Designing an antibody against RNA-free ribonuclease P

The target is RNA-free ribonuclease P from Hyperthermus butylicus: MAEARLQRLLRVYVLDTSALTDTRLRSLLGSGSLDEAVRRFAELIASVRIAYGVEVYMPPTVYEEARRFLLSNGVTVQSFEALAAWITIKPPTRHEIRIPASIVRDYVEEVRARLARGLRVAEEHVRRAFEAGGLYAAETASREARREKLGAIIRGLRERYREATRHGMLDSVEDLDAVLLALEVRGVLVSNDEGVRRFAEALGVISIDPPKFISVLQGLLRHSKTGGVAREEAHSTS

The starting antibody Fv, numbered sequentially along each chain, is: VH: EVQLLESGGGLVQPGGSLRLSCAASGFTFSDYAMSWVRQAPGKGLEWVSAISGSGGYTYYADSVKGRFTISRDNSKNTLYLQMNSLRAEDTAVYYCARHRDTYLDYYFDYWGQGTLVTVSS VL: NFMLTQPHSVSESPGKTVTISCTRSSGEIASDYVQWYQQRPGSSPTTVIYEDDQRPSGVPDRFSGSIDSSSNSASLTISGLKTEDEADYYCQSYDYDNYVVFGGGTKLTVL

This is the structural model for those sequences.
Amino acid sequence: MAEARLQRLLRVYVLDTSALTDTRLRSLLGSGSLDEAVRRFAELIASVRIAYGVEVYMPPTVYEEARRFLLSNGVTVQSFEALAAWITIKPPTRHEIRIPASIVRDYVEEVRARLARGLRVAEEHVRRAFEAGGLYAAETASREARREKLGAIIRGLRERYREATRHGMLDSVEDLDAVLLALEVRGVLVSNDEGVRRFAEALGVISIDPPKFISVLQGLLRHSKTGGVAREEAHSTS
Amino acid sequence: EVQLLESGGGLVQPGGSLRLSCAASGFTFSDYAMSWVRQAPGKGLEWVSAISGSGGYTYYADSVKGRFTISRDNSKNTLYLQMNSLRAEDTAVYYCARHRDTYLDYYFDYWGQGTLVTVSS
Amino acid sequence: NFMLTQPHSVSESPGKTVTISCTRSSGEIASDYVQWYQQRPGSSPTTVIYEDDQRPSGVPDRFSGSIDSSSNSASLTISGLKTEDEADYYCQSYDYDNYVVFGGGTKLTVL
């Protein structure tokens, strides 16, 4: 029972967008370009699919987001399609998936805390704008200087508001779809986003980061070259 | 009247394990996020870990990630800290602290009396 | 990750006013609320200021908190010092990743 469940977990994976956009993928796959890294990733996924039946899933929403990102950053259509050929694109069955009420309650509490912090950021930047306006009135500043100062305050507000309200939190429908799909197919979620992984793990979904995912797949291929049995017996006897 | 009572402290060798408990009373326990905060002898306060009211979300200081596990049993009004792979620098008085609101805002309005953990070879 | 820096010790005479500073090393002090805790020898901490400048019920109005964005610091001010105010004082804040940060603590001596 435990071994069969572990083997299932090693055979089904769901990718979020971060799994394809992680900047460490080029070095982990020994590639000089993102395009080459995508091709090597496709080969890795294909190889473990053929050798072990490892399934890699992606929701359509994540697929579209990843496609836009990769093509905009120098990945050829050919390389992307080679990768996509080995990934199963499947929407989560959202209307049939159930989430425990306590988890939804915890998520609502986190959202409220982050909104309160965001309001404080806004209040402080209003205070800064008021103080800056007073200084410019007292010191005959140019119209251009006043506009530049206001622009800086607004950019600071936007940056810190995003940090206070969104950093480390599940905050997009694409990320939610990846978690829901992983729950539905009982797969391992592959993501480098701490908020996405935290939400997934609260639902009982196992998650790993993209470097660990690549390491696991590479380890499976080394295992297949040795016939598999020797490595498994060593772990079982320890 | 809110009361928080820590227990489970003691002497343990490096590499050992210990489980702390905090018994809560005088409030609806499941409506409040909870934290562990520690204080090494003669030193300042250091936050260790936090847990949401339901127990679904947990947070850890970098110094304890992977070694400590915070948990709660809302049916027993009890907060726990499982400490594994203990090191000498984990020697401290451990306080259980209640967050003021149902949010994970980090204002601690009530503190327990603390329980001493000593890790020595 | 940021640090909160407090003076190691301060001292002042009964009846006088003391100010304890708390300087944030990175990011802005005003972005996240600051709390102040009092810890008497042998006791657990208790809150004297929350949300920068608010007093819990039962805390005398001679305790006050403030924020100074220009020096990136918070301050605890205790006026009309009494001998029972002799304690360690900690500032505390948090960052956007929900990590809690305490200052190093300040020992207040009332002479």
């Amino acid at each position: 029972m435990a071994e069969a469940r572990l083997q299932r977990l090693l055979r089904v994976y769901v990718l979020d967008t971060s799994a394809l956009t992680d900047t460490r993928l080029r070095s982990l796959l020994g590639s000089g370009s993102l395009d080459e890294a995508v091709r090597r990733f496709a080969e890795l996924i294909a190889s473990v699919r053929i050798a072990y039946g490892v399934e890699v899933y992606m929701p359509p929403t994540v697929y579209e987001e990843a496609r836009r990102f990769l093509l905009s950053n120098g990945v050829t259509v050919q390389s992307f399609e080679a990768l996509a050929a080995w990934i199963t694109i499947k929407p989560p069955t959202r209307h049939e998936i159930r989430i425990p009420a306590s988890i939804v309650r915890d998520y609502v509490e986190e959202v409220r805390a982050r909104l309160a912090r965001g309001l404080r950021v806004a209040e402080e930047h209003v205070r800064r704008a008021f103080e800056a306006g007073g200084l410019y009135a007292a010191e005959t500043a140019s119209r251009e200087a006043r506009r530049e100062k206001l622009g800086a305050i607004i950019r600071g507000l936007r940056e810190r508001y995003r940090e206070a309200t969104r950093h480390g939190m599940l905050d997009s429908v694409e990320d939610l779809d990846a978690v829901l799909l992983a729950l539905e197919v009982r797969g391992v979620l592959v993501s480098n986003d701490e908020g996405v992984r935290r939400f997934a793990e609260a639902l009982g979904v196992i998650s790993i980061d993209p470097p660990k995912f690549i390491s696991v797949l590479q380890g499976l291929l080394r295992h297949s070259k040795t016939g598999g049995v020797a490595r498994e017996e060593a772990h079982s006897t320890s | 009247e809110v009361q928080l009572l820590e227990s489970g402290g003691g002497l343990v060798q490096p590499g050992g394990s210990l489980r702390l408990s905090c018994a809560a009373s005088g409030f609806t326990f499941s409506d409040y996020a909870m934290s562990w905060v520690r204080q090494a002898p003669g030193k300042g306060l250091e936050w260790v870990s936090a847990i949401s009211g339901s127990g679904g979300y947990t947070y850890y200081a970098d110094s304890v990630k992977g070694r400590f596990t915070i948990s709660r049993d809302n049916s027993k009004n009890t907060l726990y800290l499982q400490m594994n792979s203990l090191r000498a620098e984990d020697t401290a008085v451990y306080y259980c602290a209640r967050h003021r609101d149902t949010y994970l805002d980090y204002y601690f309005d009530y503190w327990g009396q603390g329980t001493l953990v000593t890790v020595s070879s | 990750n940021f640090m909160l820096t407090q003076p190691h010790s301060v001292s002042e005479s009964p009846g006088k006013t003391v100010t304890i500073s708390c300087t944030r090393s990175s990011g802005e002090i005003a972005s996240d609320y600051v709390q102040w805790y009092q810890q008497r020898p042998g006791s657990s901490p208790t809150t004297v200021i929350y949300e920068d400048d608010q007093r819990p019920s039962g805390v005398p109005d001679r305790f006050s908190g403030s924020i100074d964005s220009s020096s990136n610091s918070a301050s605890l001010t205790i006026s009309g010092l009494k001998t029972e105010d002799e304690a360690d004082y900690y500032c505390q804040s948090y960052d956007y990743d929900n990590y809690v940060v305490f200052g190093g603590g300040t020992k207040l001596t009332v002479l």

All structures and binding effects described here are computed, not measured.

The first mutant changes VL serine 31 to aspartate and ranks just as poorly as the starting design, which remains the template. Neither can be placed reliably on the target, so there are no contacts to interpret.

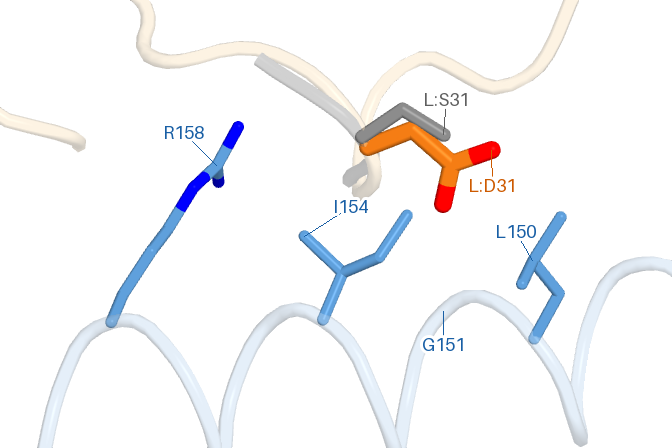
VL serine 31 (gray, overlaid on the new pose) to aspartate (orange), with target Leu150, Ile154 and Arg158 in blue. These views use one predicted model apiece and draw its polar contacts as dashes; the discussion ignores those that don't recur across predictions.

Pairing VL serine 31 to aspartate with VL aspartate 32 to asparagine leaves the ranking equally poor. The antibody's position is still uncertain, and neither change is kept.

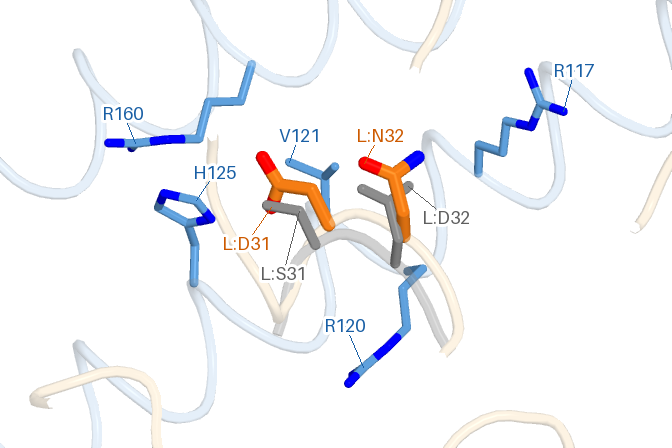
VL serine 31 to aspartate and aspartate 32 to asparagine, with target Arg117, Arg120 and Arg160.

With VH serine 52 to lysine and VH tyrosine 57 to phenylalanine, the antibody is predicted to bind far more tightly. A defined interface appears around these CDR-H2 residues. VH Lys52 lies against target Asp106 and forms a salt bridge with Glu110, while VH Phe57 nestles among target Ile103, Asp106, Arg198, Phe199 and Ala202. A positive charge plausibly suits the acidic patch, and a ring without a hydroxyl the partly hydrophobic one, though neither change is tested alone. This becomes the template.

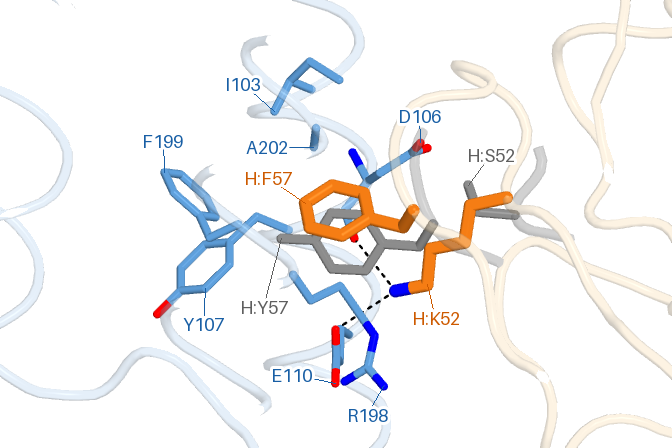
VH serine 52 to lysine and tyrosine 57 to phenylalanine, with target Ile103, Asp106, Glu110 and Phe199.

Changing VL asparagine 98 to aspartate, in CDR-L3, is predicted to impair binding. The asparagine has no lasting contact, whereas the aspartate pairs with target Arg114 and Arg117 but also approaches Glu110. That repulsion, along with a lost salt bridge between VL Glu28 and target Arg160, may outweigh the gains.

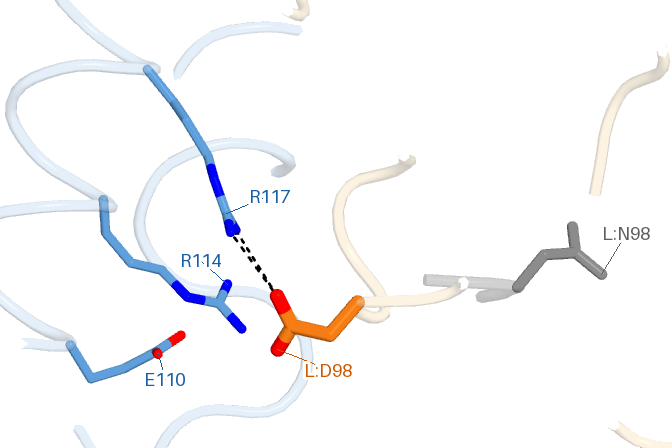
VL asparagine 98 to aspartate, overlaid, with target Glu110, Arg114 and Arg117.

VL glutamate 28 to tryptophan with VL tyrosine 99 to glutamate ranks about level with the template, which stays. In CDR-L1, the tryptophan trades salt bridges to target Arg128 and Arg160 for packing against Glu124, His125 and Arg128, perhaps an even exchange. Neither residue at VL 99 holds a contact.

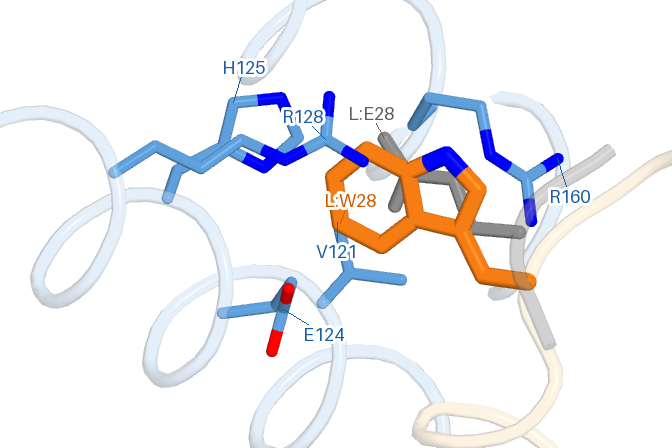
VL glutamate 28 to tryptophan, with target Glu124, His125, Arg128 and Arg160.

VL serine 31 to aspartate, tried on the current template, ranks lower. A backbone hydrogen bond to target Arg120 gives way to contact with Val121 and a salt bridge to Arg160. Meanwhile VL Glu28 loses that same arginine, so the new bridge seems to replace an existing one.

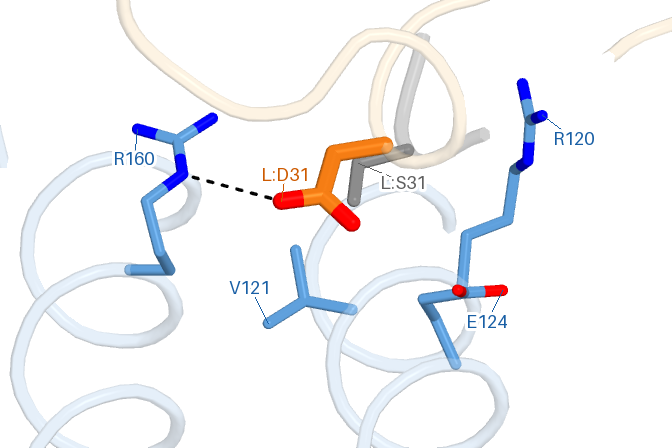
VL serine 31 to aspartate, with target Arg120, Val121 and Arg160.

Changing VH leucine 104 to arginine, in CDR-H3, is predicted to improve binding slightly and is carried forward. Neither side chain consistently touches the target, so the contacts do not explain the gain.

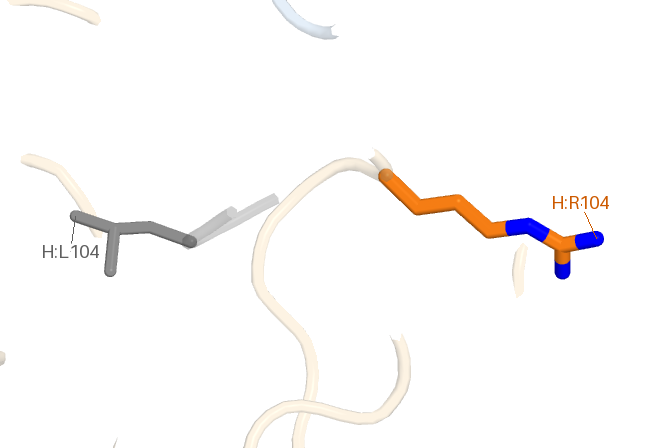
VH leucine 104 to arginine, overlaid, with no target residue near enough to draw.

Combining VL glutamate 28 to aspartate with VL serine 31 to aspartate makes little difference to the ranking. The shorter VL Asp28 hardly reaches target Arg128 and Arg160, giving up the glutamate's salt bridges, while VL Asp31 pairs with target Arg160 and may compensate. The template stands.

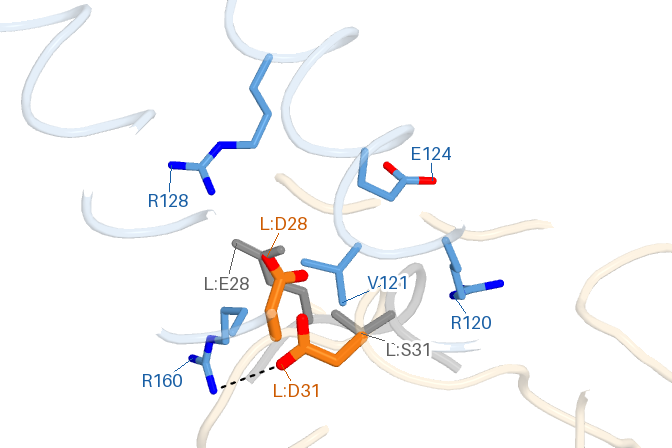
VL glutamate 28 and serine 31 each to aspartate, with target Arg120, Arg128 and Arg160.

The next mutant carries VH arginine 100 to serine, VH arginine 104 to proline and VL serine 31 to aspartate, and ranks about the same. VH 100 stays unengaged. Unlike the arginine it replaces, VH Pro104 rests on target Ala113, Ala116 and Arg117, and VL Asp31 again bridges to target Arg160. The added contacts bring no net advantage, and nothing is kept.

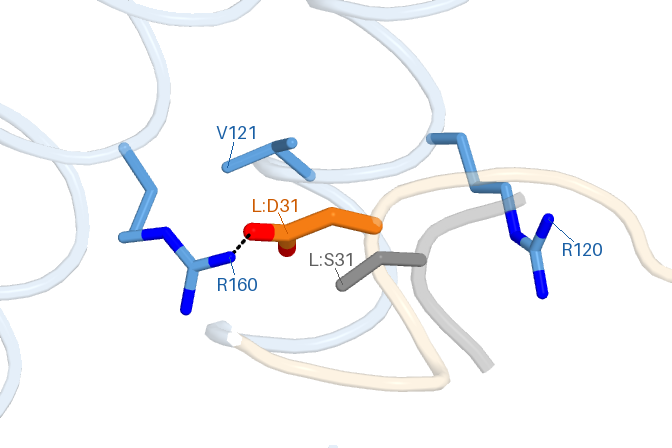
VL serine 31 to aspartate, with target Arg120, Val121 and Arg160.

Together, VH threonine 58 to lysine, VL serine 31 to aspartate and VL asparagine 98 to aspartate leave predicted binding essentially unchanged. VH 58 keeps its backbone hydrogen bond to target Arg198. VL Asp31 takes over target Arg160 from VL Glu28, and VL Asp98 gains target Arg117 but sits near Glu110. Gains and losses may cancel, and the template is retained.

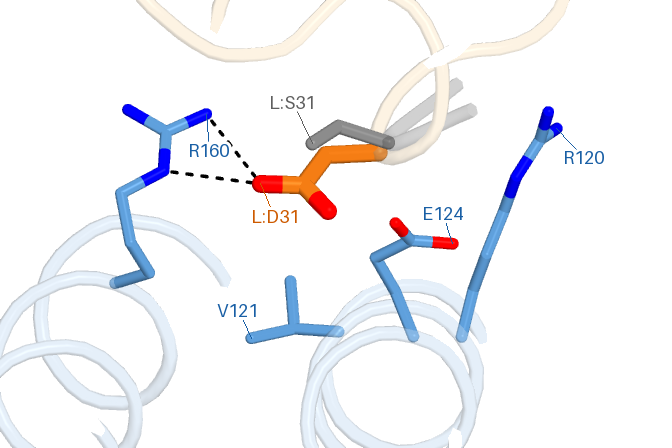
VL serine 31 to aspartate, with target Val121, Glu124 and Arg160.

With VH serine 54 to leucine, the antibody is predicted to bind far more weakly. The serine hydrogen bonds to target Asp106 through both backbone and hydroxyl, and leucine keeps only the backbone bond. Neighbouring CDR-H2 backbone picks up bonds to that aspartate, but VH Phe57 loses target Ile103, suggesting that the bulkier residue shifts the loop.

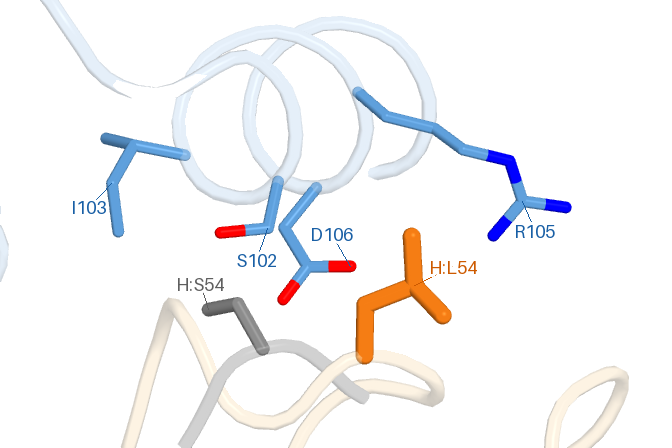
VH serine 54 to leucine, with target Ser102, Ile103, Arg105 and Asp106.

VH threonine 102 to glycine plus VL glycine 27 to lysine ranks slightly higher and becomes the template. VH 102 gives up most of its contact with target Glu109, while VL 27, previously unengaged, now lies along target Arg160 and forms a salt bridge with Glu163. That bridge may help, but the effects of the two changes cannot be separated.

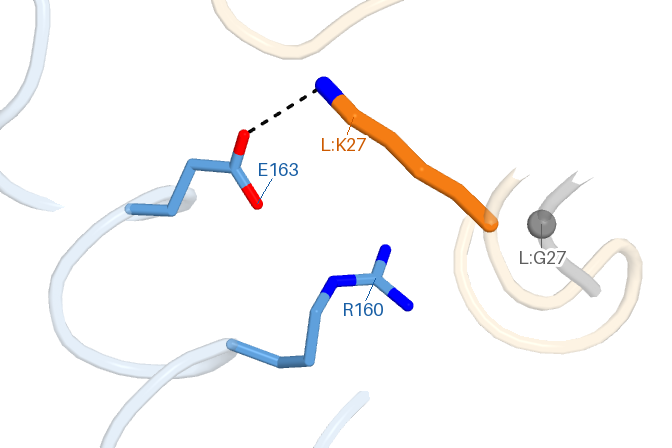
VL glycine 27 to lysine, with target Arg160 and Glu163.

Changing VH serine 54 to histidine and VL lysine 27 to asparagine is predicted to impair binding. Histidine adds a hydrogen bond to target Arg105 but, like leucine, lacks the side-chain bond to Asp106, and VH Phe57 again leaves target Ile103. VL Asn27 hydrogen bonds to target Arg160 but forfeits the bridge to Glu163. Either change could be responsible.

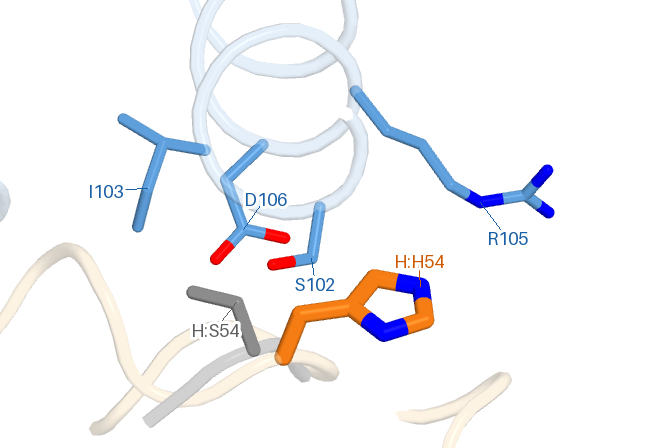
VH serine 54 to histidine, with target Ser102, Ile103, Arg105 and Asp106.

On its own, VH threonine 58 to lysine ranks higher and joins the template. The threonine only grazes target Arg198 here, whereas the lysine makes a backbone hydrogen bond to it, and VL Tyr99 gains a bond to target Glu194. Threonine makes the same backbone bond in an earlier template, so the contacts leave the side chain's role unclear.

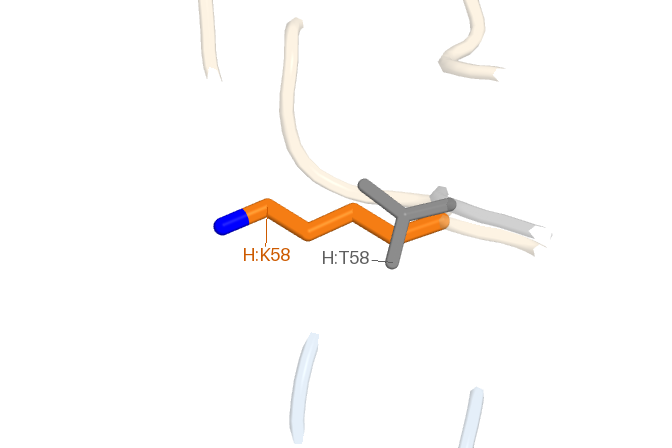
VH threonine 58 to lysine, with no target residue near enough to draw.

VH glycine 53 to arginine with VL serine 31 to tryptophan is predicted to bind about as tightly as the template. VH Arg53 gains a salt bridge to target Asp106 as VH Lys52 loses its own to target Glu110. VL 31 moves from target Arg120 and Val121 to Arg160 and Glu163. These look like trades, and neither is kept.

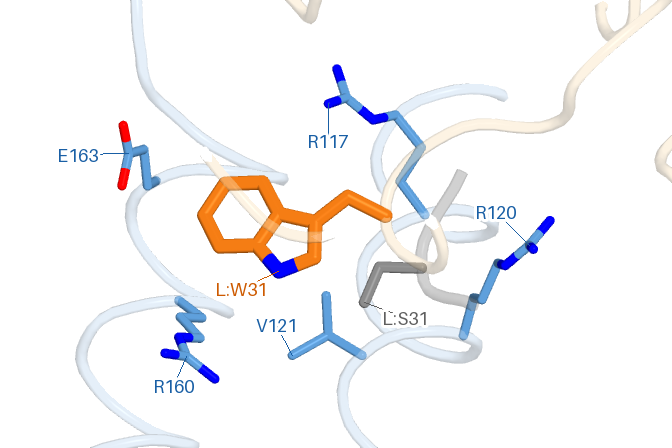
VL serine 31 to tryptophan, with target Arg120, Val121, Arg160 and Glu163.

Changing VL aspartate 97 to threonine scarcely moves the ranking and is not carried forward. A hydrogen bond to target His167 is exchanged for one to Glu163, possibly of similar worth.

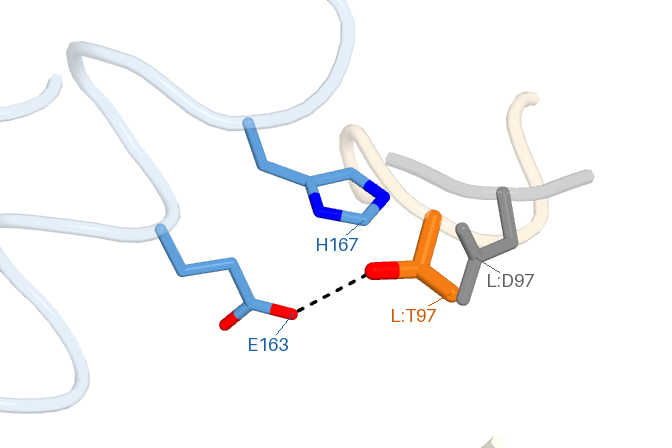
VL aspartate 97 to threonine, with target Glu163 and His167.

The best design carries VH Lys52, Phe57, Lys58, Gly102 and Arg104 along with VL Lys27, and is predicted to bind far more tightly than the start: VH: EVQLLESGGGLVQPGGSLRLSCAASGFTFSDYAMSWVRQAPGKGLEWVSAIKGSGGFKYYADSVKGRFTISRDNSKNTLYLQMNSLRAEDTAVYYCARHRDGYRDYYFDYWGQGTLVTVSS VL: NFMLTQPHSVSESPGKTVTISCTRSSKEIASDYVQWYQQRPGSSPTTVIYEDDQRPSGVPDRFSGSIDSSSNSASLTISGLKTEDEADYYCQSYDYDNYVVFGGGTKLTVL

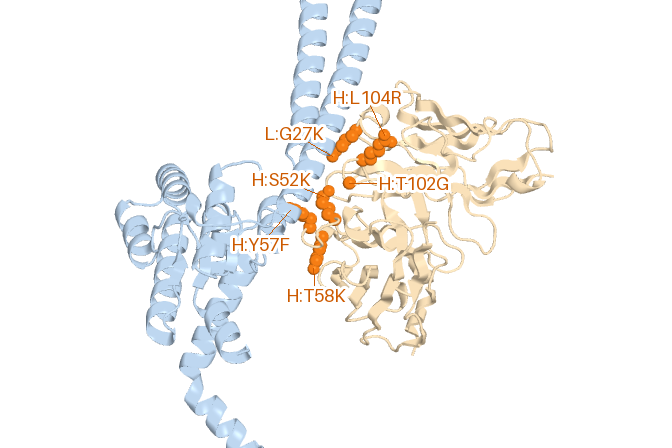
The final complex, with the target pale blue, the antibody pale orange and side chains that differ from the start as orange spheres.

The predictions favor a binder that matches this helical surface patch by patch. In CDR-H2, that means a positive VH 52 beside target Asp106 and Glu110, together with a hydrophobic ring at VH 57 against target Ile103 and Phe199. They also favor a small hydrogen bond donor at VH 54 for target Asp106, and lysine at VH 58.

The target's arginines are met by acids and aromatic rings in the model. VH Asp105, VL Tyr94 and VL Tyr96 engage target Arg117, VL Asp52 and VL Tyr33 engage target Arg120, and VL Glu28 is long enough to reach target Arg128 and Arg160. Beside it, VL Lys27 complements target Glu163.

The predictions argue against bulk at VH 54, and against adding an acid at VL 98, near target Glu110, or at VL 31, where target Arg160 already has a partner. A new salt bridge is best judged alongside the charges around it and the contacts it displaces.